# Nanobody design against a Cytophagales DUF4286 protein

The target is a DUF4286 domain-containing protein from Cytophagales, and the sequence used may represent one domain of it. The site combines a helical surface with neighbouring β-strands.

Target sequence: MILYNITMNVDLRIEREFLRWMKDVHVPDVMNTGLPINNNVLKLLTEIDNGGATYTFQYWFQTMEDFLTYQSRYQSALQQQVADRYTNRYTSFRTLLEEV

Starting nanobody (VHH): QVQLVESGGGMVQPGGSLRLSCAASGFEIENYFMSWVRRAPGKGPEWVSTIIGEEAYTYYADSVKGRFTISRDNAKNTLYLQMNSLKPEDTALYYCARLLDVDPSGNDFVYWGQGTQVTVSS

Computed backbone of the complex, before any changes:
């Protein structure tokens, strides 16, 4: 299985609203593409202080092909959805992992 | 600067073959997910094929599996798509793409070329 993992550090002033919108709107929009099979939303508890709150948004794909289809077809628009709403309020880091 | 230039498109009859090329500059293609993506008239992007890693692992969309072959020449920094047994539904503008870019700002940096037209008609 393939894990697409997005770690986001967000401004504390918007943390509650950000998490609500991500869980109520953005994560469902990603899942409704039909390509990820599961997701997790996790908060980093052992954070070294960099100002903000850190969350990871995890999307599981059955195959690399499913992930590549998702990335080519949907990801730019879905990423822009987040960027449009939270301009300059977060940083993010992406990793792609394979279950071994 | 990252630059991708596609070539090798054209008009071909059903059952025919074409070989597309993508000359890359500004980065080394062996270090990235390199892909072909196509856009039929009035349609969104459709992933076709990807090659990754030093071992050149390859992936194909079901619609092209067995007919198309992705390859690269790392010394020439060039990506290829060999298209055999072409069908009218393969008619599209074909783009070379560098997918899966990690950017600290969190933006998806997919680099695309200008595309090369493939037209399959009888």
């Amino acid at each position: 299985m393939i894990l697409y993992n997005i770690t986001m550090n967000v401004d504390l002033r918007i943390e509650r609203e950000f998490l609500r919108w991500m869980k109520d709107v953005h994560v469902p929009d990603v899942m409704n593409t039909g390509l990820p099979i599961n997701n997790n939303v996790l908060k980093l508890l052992t954070e070294i202080d960099n100002g903000g709150a850190t969350y990871t948004f995890q999307y599981w794909f059955q195959t690399m092909e499913d992930f590549l289809t998702y990335q080519s077809r949907y990801q730019s628009a879905l990423q822009q959805q987040v960027a449009d709403r939270y301009t300059n309020r977060y940083t993010s880091f992406r990793t792609l992992l394979e279950e071994v | 600067q990252v630059q991708l230039v596609e070539s090798g498109g054209g008009m071909v009859q059903p059952g025919g073959s074409l070989r597309l090329s993508c000359a890359a500059s500004g980065f080394e293609i062996e270090n990235y997910f390199m892909s072909w993506v196509r856009r039929a008239p009035g349609k969104g992007p459709e992933w076709v094929s990807t090659i990754i890693g030093e071992e050149a692992y390859t992936y194909y969309a079901d619609s092209v599996k067995g007919r198309f072959t992705i390859s690269r020449d790392n010394a020439k920094n060039t990506l290829y798509l060999q298209m055999n047994s072409l069908k009218p539904e393969d008619t599209a503008l074909y783009y070379c793409a560098r997918l899966l870019d990690v950017d600290p700002s969190g933006n998806d940096f997919v680099y695309w070329g200008q595309g090369t037209q493939v037209t399959v008609s009888s």

Numbering runs sequentially along each chain, with no antibody scheme, and residues belong to the binder unless marked as the target's. All structures and outcomes are computed, with each effect judged at a predicted interface rather than measured.

At the start, F33 in CDR1, W47 in the framework, and T50 and Y59 in CDR2 gather around target L68, while V37 rests against target S72. In CDR3, L99 meets target Q71, and L100 meets target F67 and L96. Each round edits the current lead, initially this design, and its edits carry forward only if the variant takes the lead.

## CDR3 and the patch around target L68

Round 1 combines T50→I, D103→M and D108→F, and the variant underperforms by a wide margin in silico. It cannot be placed reliably on the target, so there are no new contacts to interpret. T50 originally sits against target L68, where a larger side chain may fit poorly, but any of the edits could be responsible.

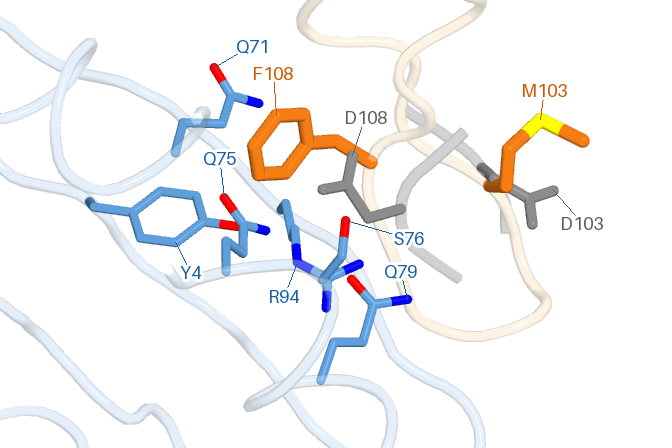
D108→F and D103→M are overlaid on the earlier pose near target Q75, Q79 and R94, with old side chains gray, new ones orange and target residues blue. Dashes in these pictures mark polar contacts in a single prediction; the text counts only contacts that most of the models share.

Round 2 introduces V102→F, D108→G and V110→T. The modelled interaction gets stronger, and this variant becomes the current lead. Where V102 only grazes target R94, F102 lies against target T95 and L96, plausibly because its ring reaches more nonpolar surface. The G108 backbone hydrogen-bonds to target Q75, and T110 brushes target Q75 and S76. Target Q79 also gains a bond from the N107 backbone and contact with F109. The credit cannot be divided among the edits.

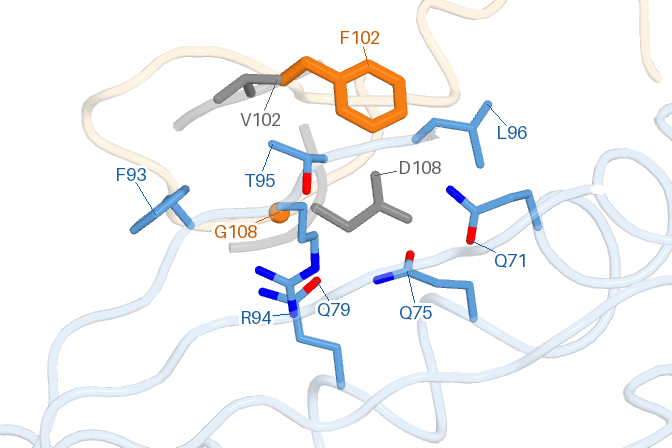
D108→G and V102→F are shown with target Q75, Q79, R94, T95 and L96.

With F33→M, D101→Y and S105→F in round 3, the modelled interaction gets much weaker. F33 spans target M64, L68 and L96, whereas methionine retains only the last, suggesting that a ring covers this hydrophobic patch better. Y101 and F105 make little or no contact, and the loop's backbone bonds to target Q75 and Q79 disappear, although G106 gains one to target S92.

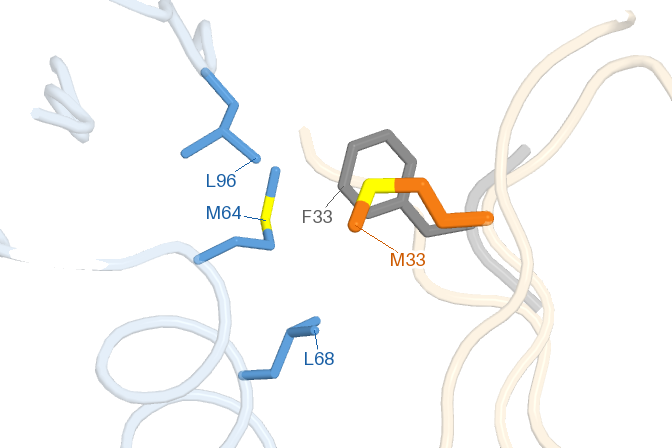
F33→M is shown with target M64, L68 and L96.

Round 4 pairs T50→N with L99→T, which together are expected to hurt greatly. The original residues touch target L68 and, lightly, target Q71 and S72, but the variant has no dependable placement. Greater polarity may suit this helical surface poorly.

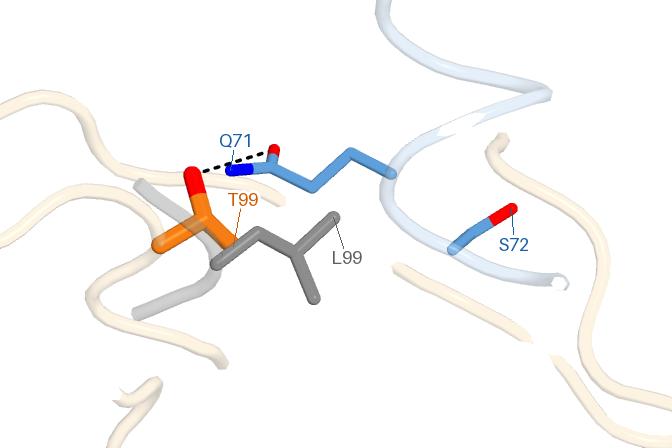
L99→T appears beside target Q71 and S72.

## CDR3 along the polar rim

In round 5, G106→V and F109→Q leave the modelled interaction about level, so the lead stays. Neither new residue holds a contact, and the G108 bond to target Q75 is lost. New contacts, from P104 to target F93 and from N107 to target S92, may compensate.

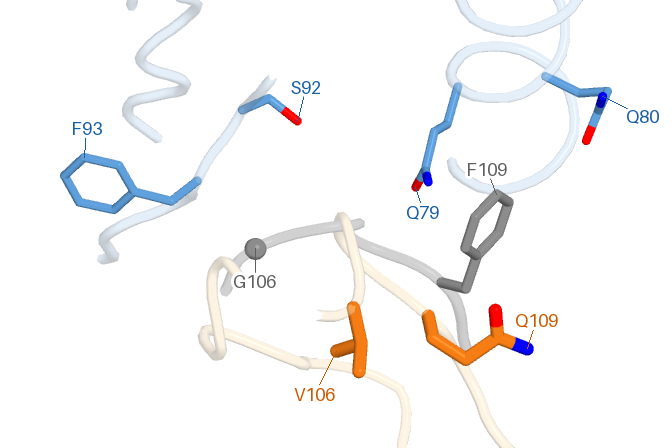
F109→Q and G106→V are shown with target Q79, Q80, S92 and F93.

Round 6 makes Y57→R, L100→P and G106→S, with no clear change in silico, and is set aside. R57 forms a salt bridge with target E98, while proline gives up leucine's contact with target F67 and only skims target Q71. S106 stays peripheral. Gains and losses may cancel.

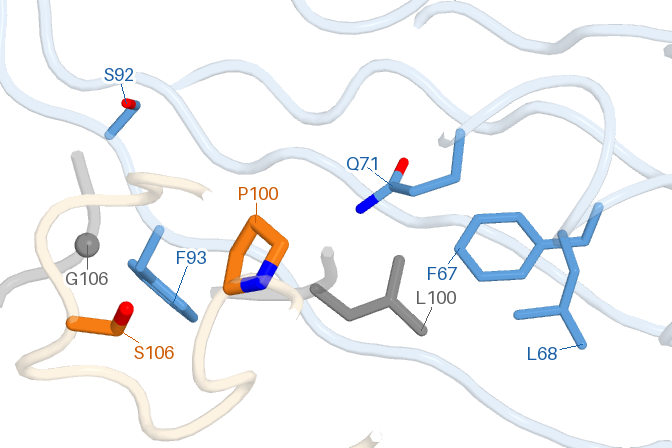
L100→P and G106→S appear with target F67, Q71 and S92.

G106→S and F109→R, in round 7, are expected neither to help nor to hurt, and are not kept. Arginine loses the ring's contact with target Q79, while P104 and N107 again engage the target strand. As in round 5, the F109 ring appears dispensable.

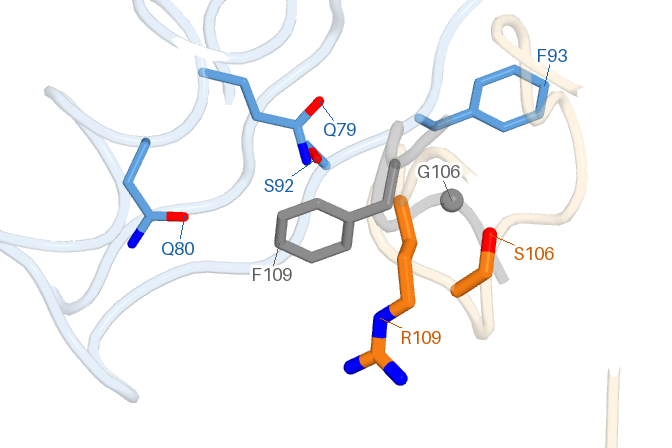
F109→R and G106→S are drawn with target Q79, Q80, S92 and F93.

## The hydrophobic surface between helix and strand

Round 8 brings F33→I, I52→T and L100→G, and underperforms the current lead in silico. None of the new residues keeps a steady contact. This removes the packing of F33 against target M64, L68 and L96, and that of L100 against target F67 and Q71, probably leaving nonpolar surface uncovered.

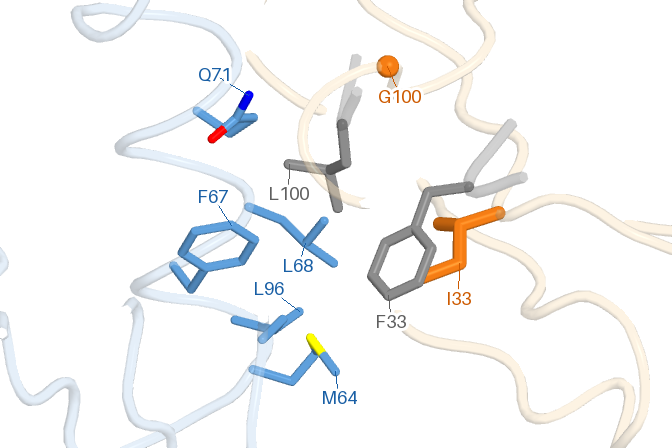
F33→I and L100→G are shown with target M64, F67, L68, Q71 and L96.

In round 9, F33→S and N107→L make the modelled interaction far weaker. Serine loses the ring's hydrophobic contacts. L107 keeps the backbone bond to target Q79 and adds one to target R94, so position 33 is the likelier cause, though it is not tested alone.

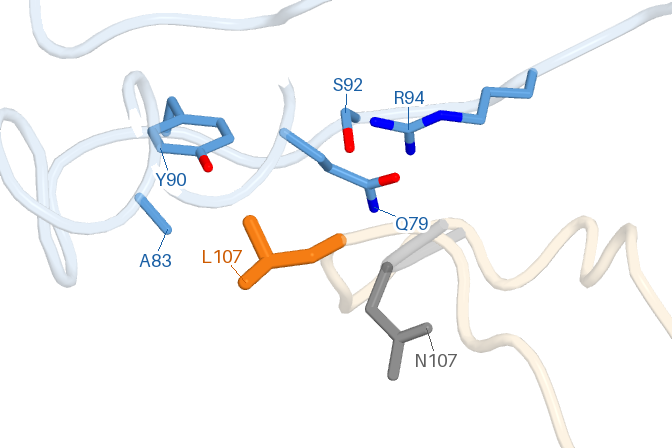
N107→L appears with target Q79, Y90, S92 and R94.

Round 10 tests F102→W with N107→H, a pair expected to hurt. Despite its size, tryptophan only brushes target L96, where phenylalanine packs against both target T95 and L96. The backbone bonds from positions 107 and 108 also vanish, suggesting that the loop sits less snugly.

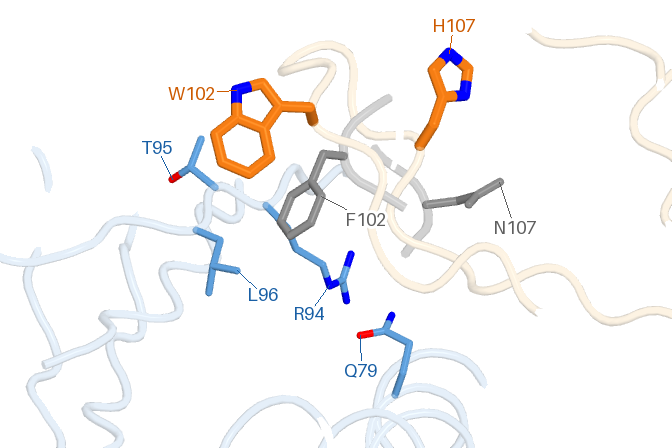
F102→W and N107→H are shown with target Q79, R94, T95 and L96.

Round 11 combines T50→L, L100→F and F102→L, and underperforms heavily in silico. L50 still meets target L68, and F100 reaches target Y4, F67 and R94. However, L102 lets go of target T95 and L96, F33 loses target M64, and Y59 loses target L68. A ring at position 100 apparently does not make up for these losses.

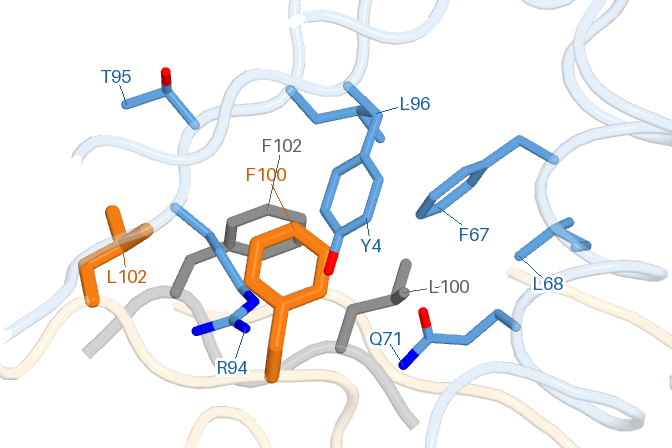
L100→F and F102→L are drawn with target Y4, F67, R94, T95 and L96.

With Y59→F and F102→W in round 12, the modelled interaction gets weaker. F59 preserves tyrosine's contacts with target M64 and L68, but W102 has no stable partner and G108 loses its bond to target Q75. Together with round 10, this suggests that tryptophan fits position 102 poorly, although a role for the Y59 hydroxyl remains possible.

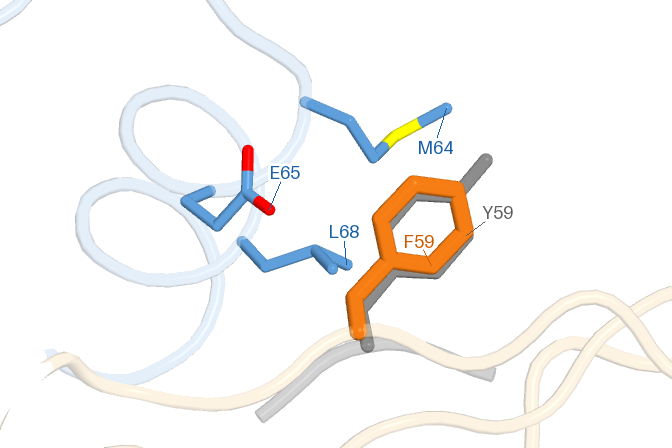
Y59→F appears beside target M64, E65 and L68.

## CDR3 near target Q75 and Q79

Round 13 introduces G108→Q and F109→D, which perform about as well as the lead in silico without replacing it. Both residues only graze target Q79, and the backbone bonds to target Q75 and Q79 are lost. Those bonds may contribute little, since water can also satisfy exposed polar groups.

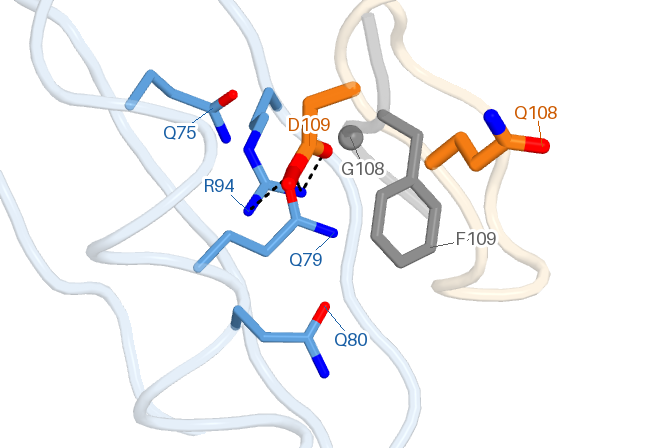
G108→Q and F109→D are shown with target Q75, Q79, Q80 and R94.

G106→T, N107→Y and G108→S, in round 14, are expected to hurt substantially. Y107 and S108 lose the same backbone bonds, and T106 makes only glancing contact with target Q79 and Y90. Given round 13, the lost bonds alone do not explain the drop. Replacing both glycines may restrict the loop's shape.

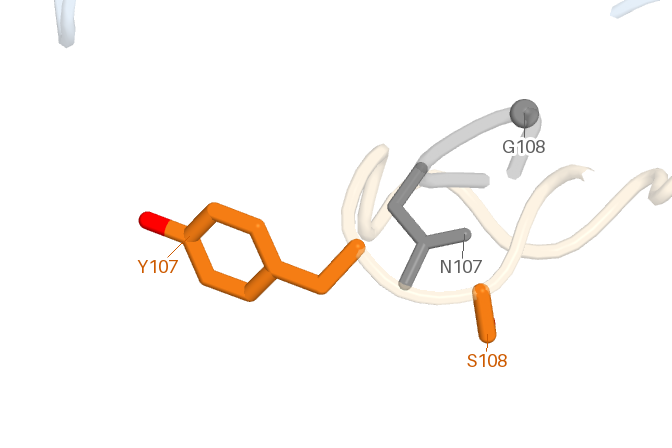
N107→Y and G108→S are shown with the old binder laid onto the new pose.

Round 15 makes T50→E, N107→L and F109→Y, and the variant badly underperforms in silico. No trustworthy binding geometry emerges. A charge beside hydrophobic target L68 is a plausible liability, but there are no contacts to confirm this.

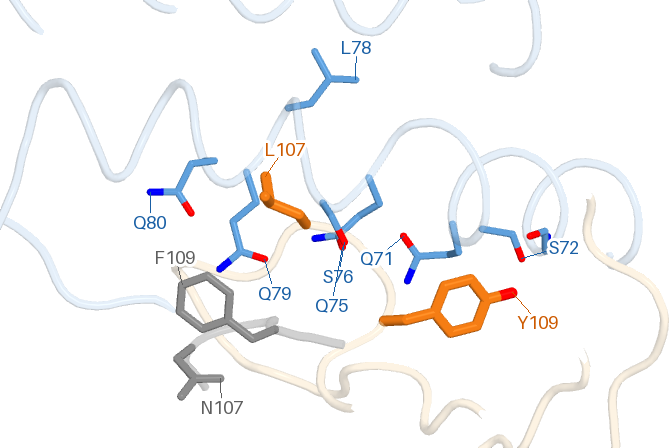
F109→Y and N107→L are overlaid on the earlier pose near target Q75, S76 and Q79.

In round 16, L100→G and G108→D leave the modelled interaction essentially unchanged, and the lead stands. Both positions lose their contacts and N107 loses its bond, while P104 gains target F93. Tolerance of glycine at position 100 suggests that the loss in round 8 comes mainly from its other edits.

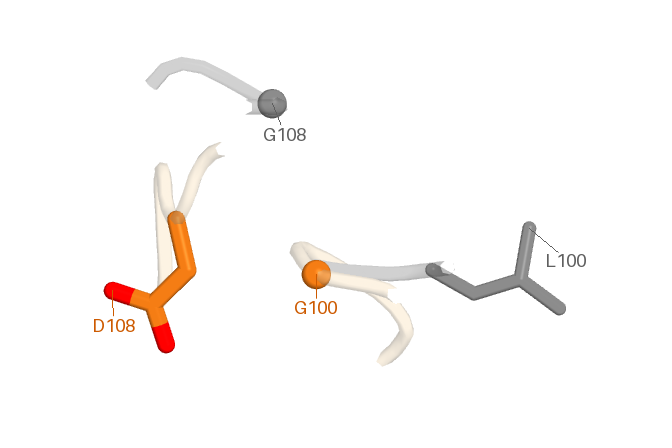
G108→D and L100→G are shown with the old binder superimposed on the new pose.

## CDR3 and the target strand

Round 17 pairs D103→G with F109→K. The variant outperforms the current lead in silico and replaces it. D103 has no steady contact, but G103 forms a backbone-to-backbone hydrogen bond with target R94, perhaps because glycine lets the loop approach the strand. F102 gains target Y4, and L100 gains target Q75 and R94. Meanwhile, K109 holds no contact, and the bonds from N107 to target Q79 and G108 to target Q75 are lost.

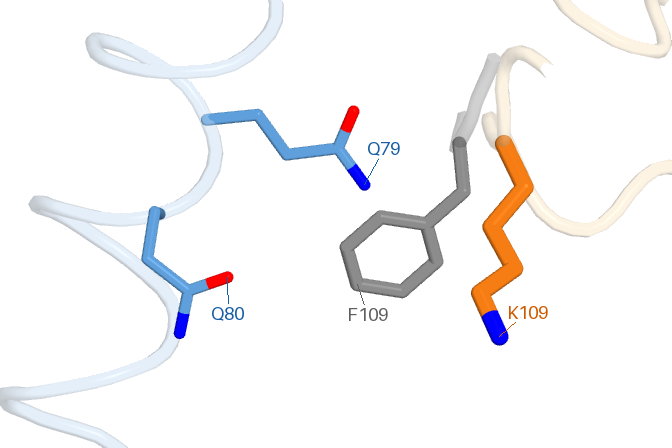
F109→K appears with target Q79 and Q80.

Y57→K, L100→P and P104→R, in round 18, are expected to help, and all carry forward. The new side chains explain little: K57 has no steady partner, P100 touches more lightly than leucine, and R104 merely skims target F93 and R94. The gain may come from loop shape, since the G106 backbone now bonds to target S92 and N107 replaces G108 in bonding to target Q79.

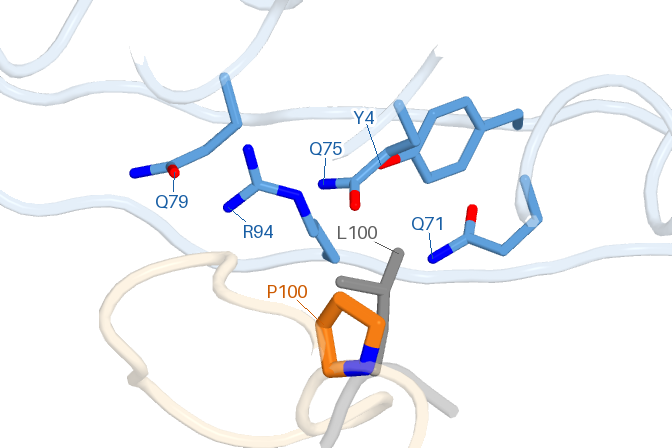
L100→P is shown with target Y4, Q71, Q75, Q79 and R94.

Round 19 applies P100→L, F102→V and R104→P, and the modelled interaction gets much weaker. F102 contacts target Y4, F67, R94, T95 and L96, whereas valine keeps only target R94. L100 takes up target F67 and L96, and P104 stays marginal, but the bonds from G106 to target S92 and T110 to target Q71 disappear. Losing the ring probably matters, alongside the reversal of two round 18 edits.

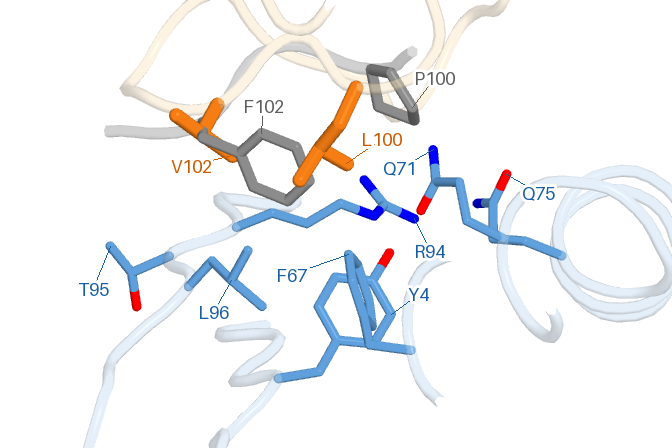
F102→V and P100→L are drawn with target Y4, F67, R94, T95 and L96.

## The interface as a whole

The best design is that of round 18, which far outperforms the start in silico and has a confidently predicted interface. It carries Y57→K, L100→P, V102→F, D103→G, P104→R, D108→G, F109→K and V110→T.

Final sequence: QVQLVESGGGMVQPGGSLRLSCAASGFEIENYFMSWVRRAPGKGPEWVSTIIGEEAKTYYADSVKGRFTISRDNAKNTLYLQMNSLKPEDTALYYCARLPDFGRSGNGKTYWGQGTQVTVSS

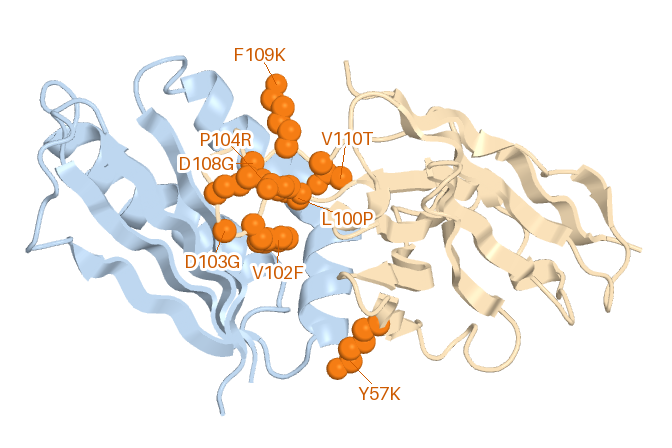
The final complex shows the target in pale blue and the binder in pale orange, with side chains that differ from the start as orange spheres.

The predictions favor phenylalanine at position 102, between target Y4, F67 and the R94–L96 strand, and at position 33, against target L96. They also favor keeping W47, T50 and Y59 around target L68. In CDR3, they favor glycines at 103 and 106 that pair with the backbone of target R94 and S92, while N107, G108 and T110 supply hydrogen bonds to target Q71, Q75 and Q79. Positions 100 and 109 accept varied side chains.

The changes to avoid are removing the ring at 33, placing tryptophan or an aliphatic residue at 102, and substituting larger residues for T50 or N107. Every variant that makes one of these changes underperforms in silico, although each also carries other edits, so these preferences are inferred from recurring patterns.